Shaping a nanobody against a Photorhabdus antirestriction protein

The target is an antirestriction protein from Photorhabdus: MFSTQSWLEALLKKMFFRRAIRLCPGYQGDFWEGRVLSNGIFYAVPTFQQQYRVFVEDNGFEGIMSAEAFGITVTLFSLYELADFSEQDDDIKAFHALYGYARGHSEAEKILAAID

The starting binder is a nanobody: EVQLVESGGGVVQPGGSLRLSCAASGFTFGLAHLYWYRQAAGIERELIASIDPLGATDYVDSVKGRFTISRDNSENTMYLQMNSLRAEDTGLYYCAKSKGISSASAVVRNEDRAVWGQGTLVTVSS

The two are predicted to dock like this:
Amino acid sequence: MFSTQSWLEALLKKMFFRRAIRLCPGYQGDFWEGRVLSNGIFYAVPTFQQQYRVFVEDNGFEGIMSAEAFGITVTLFSLYELADFSEQDDDIKAFHALYGYARGHSEAEKILAAID
Amino acid sequence: EVQLVESGGGVVQPGGSLRLSCAASGFTFGLAHLYWYRQAAGIERELIASIDPLGATDYVDSVKGRFTISRDNSENTMYLQMNSLRAEDTGLYYCAKSKGISSASAVVRNEDRAVWGQGTLVTVSS
């Protein structure tokens, strides 16, 4: 379940949860909290576990990520799908902003491999 | 449907230049990781250059300083400027799009993880 923050609901709640289920074997639901950085970058982070096992069937990635890295990963998939569907400049910019943040993250190698 | 169409190939003397284009449609171009590959006779396709959604580029050593990859998101087109061409640059040149949304190393590990153009032939001969 997403937190009550409105930006999480704007990410098309159904699409976001479907992606989380697909990426995390044994996923049994979670409570997701939004993060909004001072420069406007946003993503959601699950709260029930410290680490999440991630498997990406399409590219074969398998690994363990922190809650933050997993959250960034699910948000990147979701923003990409939204931007690809909408083709709106603001949605494309939101994806690029989070993608740039992810490249500098301490778990960037895992995040970028999962979304490859 | 995703389509990638290469053009600009031809016959050129050693030391010459060519500019290849890759016209794209059927996807949101500004989100894509894009690649140039080439294939010489009897050899598997090799990655030669990549460009990510943020405009960051990477090249194999054999083309660094001679080739420049670029993209124009307003025209849905990727380019490869090839200067100081050599006989070993002869081959079929393909553009490709990653099926994934990212690659930090900008290398497609598996041909099934990319959508390919038909290729344009570059011949460098005296």
């Amino acid at each position: 379940m997403f937190s009550t923050q409105s930006w999480l609901e704007a990410l098309l709640k159904k699409m976001f949860f479907r992606r989380a289920i697909r990426l995390c074997p044994g996923y049994q639901g979670d409570f997701w909290e939004g993060r909004v950085l001072s420069n406007g970058i946003f993503y959601a982070v699950p709260t029930f576990q410290q680490q999440y096992r991630v498997f990406v069937e399409d590219n074969g990635f398998e690994g363990i990520m922190s809650a933050e890295a997993f959250g960034i990963t699910v948000t990147l998939f979701s923003l990409y799908e939204l931007a690809d569907f909408s083709e709106q400049d603001d949605d494309i910019k939101a994806f690029h902003a989070l993608y740039g943040y992810a490249r500098g993250h301490s778990e960037a190698e895992k995040i970028l491999a999962a979304i490859d | 449907e995703v389509q990638l169409v290469e053009s600009g190939g031809g016959v050129v003397q050693p030391g010459g230049s060519l500019r290849l284009s890759c016209a794209a449609s059927g996807f949101t171009f500004g989100l894509a990781h894009l690649y140039w590959y080439r294939q010489a006779a009897g050899i598997e396709r090799e990655l030669i250059a990549s460009i990510d959604p943020l405009g960051a580029t990477d090249y194999v050593d054999s083309v660094k300083g001679r080739f420049t990859i670029s993209r124009d998101n307003s025209e849905n087109t990727m380019y490869l400027q090839m200067n100081s061409l050599r006989a070993e640059d002869t081959g079929l040149y393909y553009c490709a799009k990653s099926k994934g949304i990212s690659s930090a190393s900008a290398v497609v590990r598996n041909e099934d993880r990319a959508v390919w153009g038909q290729g344009t032939l570059v011949t460098v001969s005296s």

The site is mostly helical. Binder Leu31, in CDR1, lies against target Tyr80, Ala83, Asp84 and Phe95. In CDR2, binder Asp52 forms a salt bridge with target Arg103. In CDR3, binder Ile101 meets a hydrophobic patch, and both it and Ser102 make backbone hydrogen bonds with target Ile115. CDR3 also reaches the target's acidic loop residues Asp58 and Asp116.

Numbering runs sequentially along each chain and follows no antibody scheme. Each variant is compared with the parent, the best design so far. All structures and binding effects here are computed, and only experiments could confirm them.

The double variant L31F/G100L is predicted to bind much more weakly than the parent. It enlarges the well-surrounded Leu31 and adds a side chain at binder Gly100, which grazes target Ile115 and Asp116. No reliable complex emerges. Crowding is plausible at either position, but the pair does not separate their effects.

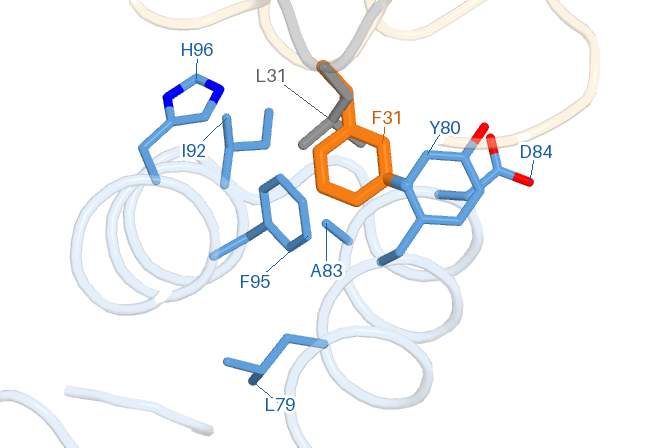
The L31F mutation near target Tyr80, Ala83, Asp84 and Phe95, with the old side chain gray, the new one orange and target residues blue. Dashes in these pictures mark polar contacts in a single prediction; the description keeps to bonds found in a majority of the models.

T28F scores far below the parent. Binder Thr28 hydrogen-bonds to target Asp84 and rests against Ile92. The variant cannot be placed with confidence, but phenylalanine lacks the hydroxyl and is much larger, so it probably suits this partly polar spot poorly.

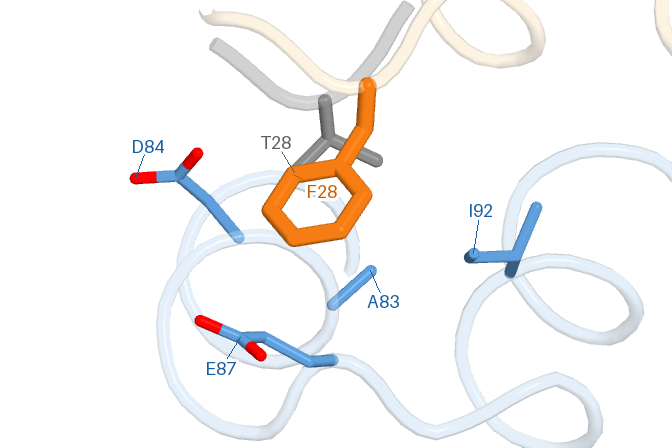
T28F with target Asp84, Glu87 and Ile92.

In CDR2, L54W is computed to be unfavorable. Binder Leu54 lies across His96 and Tyr99 on a target helix. The tryptophan variant has no dependable binding geometry, so the idea that its ring is too bulky remains an inference.

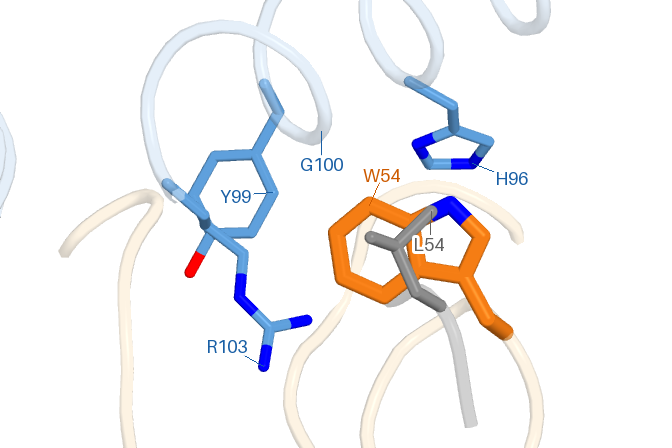
L54W beside target His96, Tyr99 and Arg103.

A56N is predicted to bind more tightly. Binder Ala56 makes no lasting contact, whereas asparagine reaches target Arg103. A longer, polar side chain plausibly suits the surroundings of this charged residue. The variant becomes the parent.

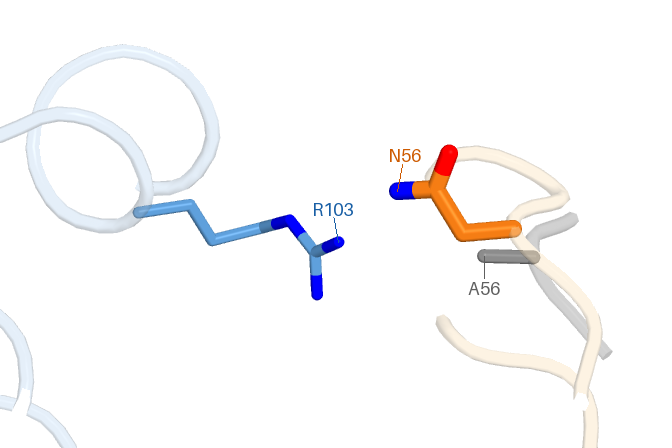
A56N and target Arg103.

With R113I, predicted binding is much weaker. Binder Arg113 only brushes target Asp58 and Asp116, and isoleucine makes no stable contact. Elsewhere, binder Pro53 leaves target Phe95, and binder Ala106 loses its backbone hydrogen bond to target Asp116. The arginine may help through its charge near the two acids, or by supporting the shape of CDR3.

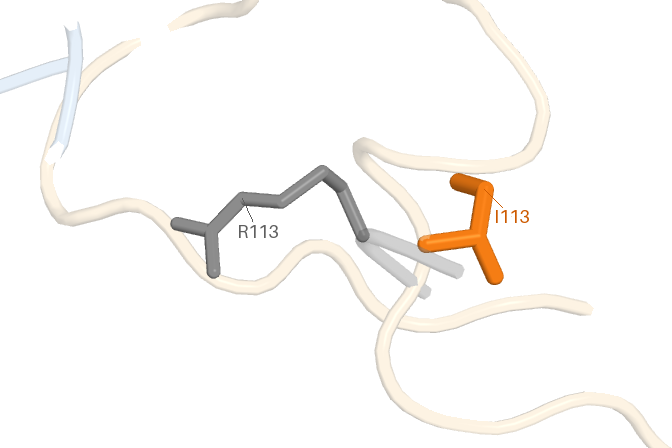
R113I, with the old binder superimposed on the new pose.

S103G scores above the parent. Binder Ser103 has no steady partner, and glycine only skims target Asp116. The gains lie elsewhere: the backbone of binder Ala104 bonds to target Asp116, while binder Ser102 and Thr28 settle against target Leu112 and Asp84, respectively. Glycine's backbone freedom may let the loop seat better. S103G is carried forward with A56N.

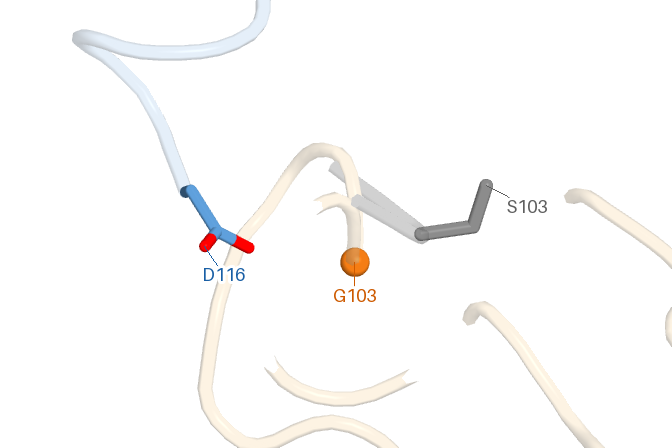
S103G next to target Asp116.

T28Y is computed to be strongly unfavorable. In this parent, binder Thr28 hydrogen-bonds to both the side chain and the backbone of target Asp84. Tyrosine, like phenylalanine, yields no trustworthy complex, suggesting that a hydroxyl at the end of a large ring cannot replace one held close to the backbone.

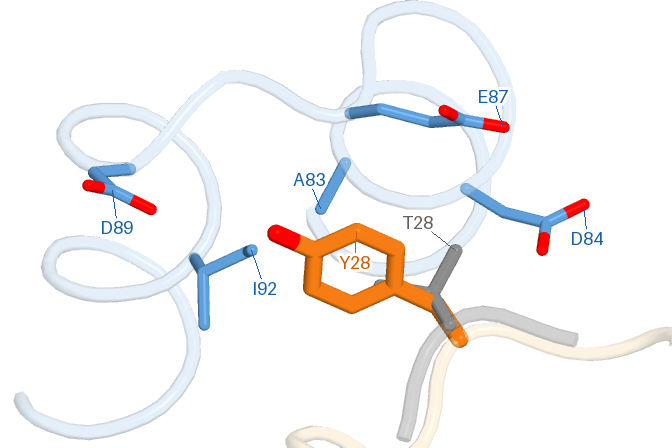
T28Y with target Asp84, Glu87, Asp89 and Ile92.

The G100K variant is predicted to bind more weakly. Where binder Gly100 hardly meets the target, lysine forms a salt bridge with target Asp58 and leans on Asp116, although binder Leu31 loses contact with target Ile92. The new contacts do not explain the decline; a side chain here may carry a cost in loop conformation.

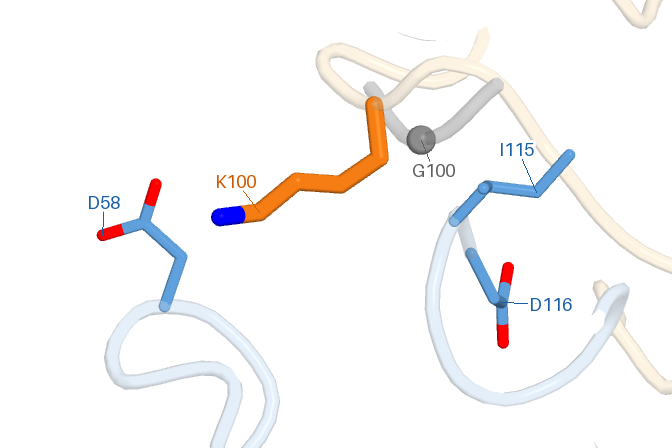
G100K among target Asp58, Ile115 and Asp116.

L54N scores below the parent. Asparagine keeps contact with target His96 and adds a hydrogen bond to its backbone, but gives up leucine's packing against Tyr99. Taken with L54W, this suggests a preference for a medium-sized hydrophobic side chain that spans both target rings.

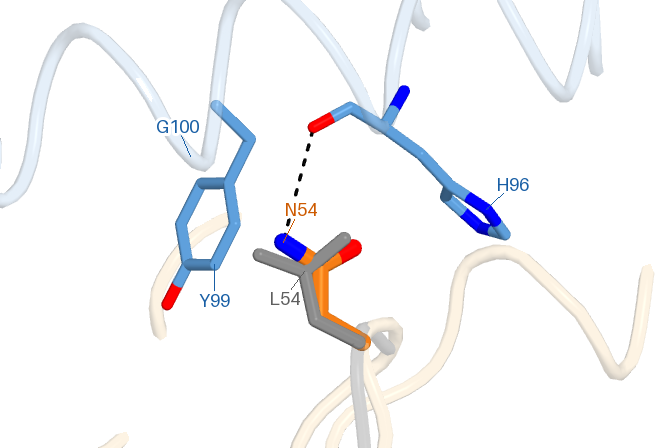
L54N beside target His96 and Tyr99.

S98A leaves predicted binding essentially unchanged. Neither serine nor alanine at this CDR3 position engages the target consistently, so the hydroxyl appears dispensable. The parent keeps Ser98.

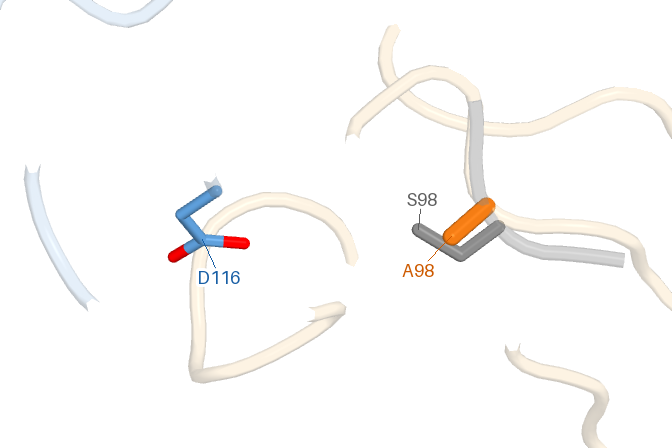
S98A and target Asp116.

The mutation P53G is computed to be unfavorable. The ring of binder Pro53 rests on target Phe95 and Tyr99, whereas glycine merely grazes His96. Binder Leu54 also loses target Tyr99, and binder Thr28 loses part of its hold on target Asp84, although binder Ile101 gains contact with target Leu76. Proline probably supplies both nonpolar surface and stiffness that positions its neighbors.

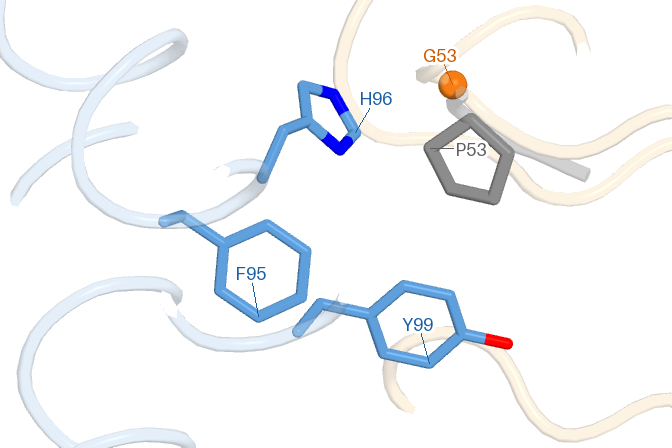
P53G with target Phe95, His96 and Tyr99.

S98G/A106W is predicted to bind more weakly. Binder position 98 stays out of contact, and Trp106 does not keep alanine's light touch on target Asp116. Binder Pro53 also parts from target Tyr99. These small changes explain little, and neither mutation can be blamed alone.

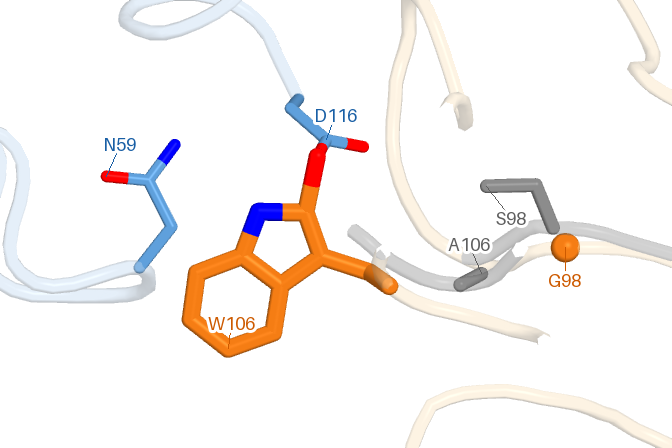
S98G/A106W with target Asn59 and Asp116.

A104P/A114V scores about level with the parent. Proline has no backbone NH, and binder position 104 loses its hydrogen bond to target Asp116, as does binder Ser105. Binder Thr28 loses some contact with target Asp84, while binder position 114 has no steady partner before or after. The contacts do not show why these losses are tolerated. The parent is retained.

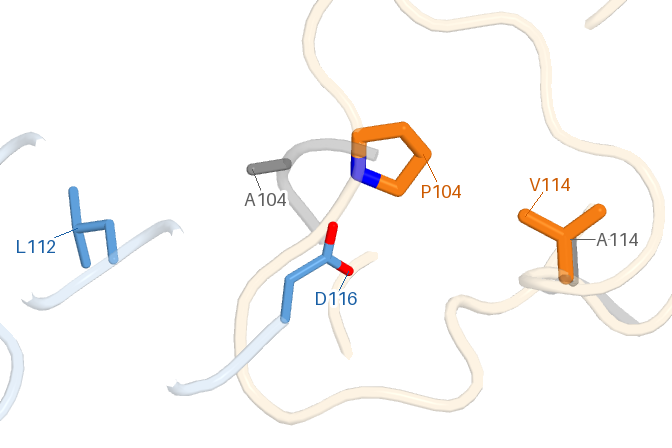
A104P/A114V with target Leu112 and Asp116.

The pair G30N/A104P is computed to be favorable. Binder Asn30 keeps glycine's backbone hydrogen bond to target His96 and adds packing against Ile92. Binder Pro104 again only brushes target Asp116, and binder Ser102 loses its packing against target Leu112. The added CDR1 contact is a possible explanation, but neither mutation is tested alone. Both pass into the new parent.

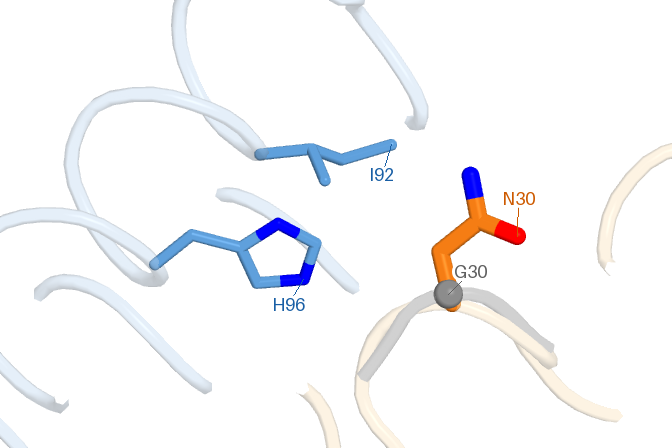
G30N beside target Ile92 and His96.

S105R/A106V scores far below this parent. The backbones of binder Ser105 and Ala106 both hydrogen-bond to target Asp116, but neither replacement holds a contact, and binder Ser102 loses its bond to the same residue's backbone. One or both larger side chains may keep the loop from closing around the aspartate.

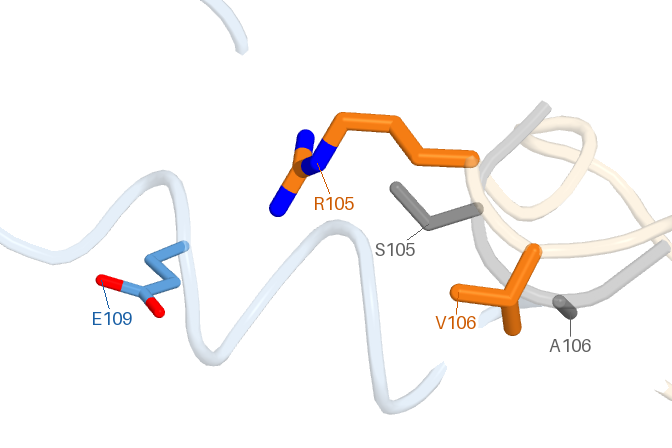
S105R/A106V near target Glu109, with the old binder superimposed on the new pose.

G100E is predicted to bind much more weakly. Replacing the lightly contacting binder Gly100 puts a negative charge near target Asp58. Binder Ile101 loses its backbone bond to target Ile115, and binder Ser102 loses packing there and a bond to target Leu112, although binder Ser105 gains a bond to target Asp116. Since lysine also scores below glycine, a side chain here may itself disturb the loop, with repulsion adding to the cost.

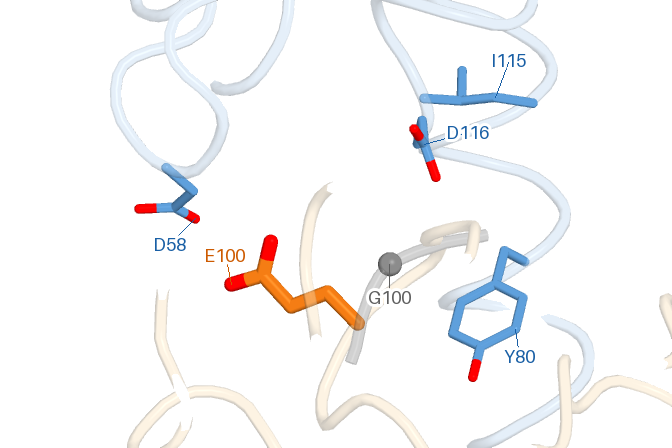
G100E among target Asp58, Tyr80, Ile115 and Asp116.

L31F on its own is computed to be strongly unfavorable. Binder Leu31 nestles among target Tyr80, Ala83, Asp84, Ile92 and Phe95, and phenylalanine leaves no convincing bound arrangement. The pocket seems to fit leucine but not a broader, rigid ring. L31F could therefore account for the L31F/G100L result, though the effect of G100L remains unknown.

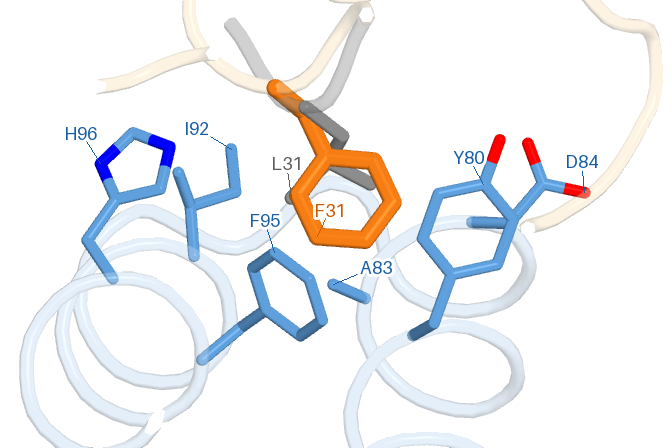
L31F among target Tyr80, Ala83, Asp84, Ile92 and Phe95.

The best design overall carries G30N/A56N/S103G/A104P. It is predicted to bind much more tightly than the starting nanobody, and its interface is modelled with confidence.

Its sequence is: EVQLVESGGGVVQPGGSLRLSCAASGFTFNLAHLYWYRQAAGIERELIASIDPLGNTDYVDSVKGRFTISRDNSENTMYLQMNSLRAEDTGLYYCAKSKGISGPSAVVRNEDRAVWGQGTLVTVSS

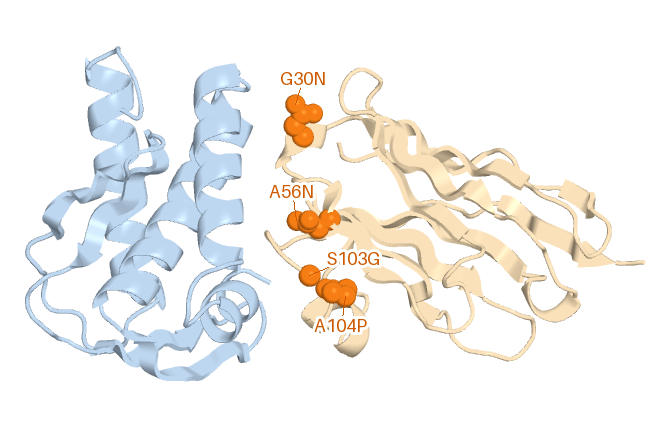
The final complex, with the target pale blue, the binder pale orange and the side chains that differ from the start as orange spheres.

Against this target's helices, the predictions favor closely fitted side chains of modest size. CDR1 uses a small hydrogen-bonding Thr28 at target Asp84 and an aliphatic Leu31 in the adjacent pocket. CDR2 uses a rigid Pro53 and a hydrophobic Leu54 over target Phe95, His96 and Tyr99, with acidic Asp52 and polar Asn56 at target Arg103. Binder Asn30, which meets target Ile92, is favored in combination with Pro104.

In CDR3, the favored design places hydrophobic Ile101 against target Phe77, Tyr80 and Phe95, and pairs the backbones of Ile101 and Ser102 with target Ile115. It has glycine at binder positions 100 and 103, small residues at 105 and 106 whose backbones reach target Asp116, and a positive Arg113 near the target's acidic loops. The predictions argue against aromatic rings at binder positions 28, 31 and 54, either charge at 100, enlarging 105 and 106 together, and giving up Pro53 or Arg113. They also suggest that a new salt bridge or hydrogen bond need not help when existing packing is lost along with it.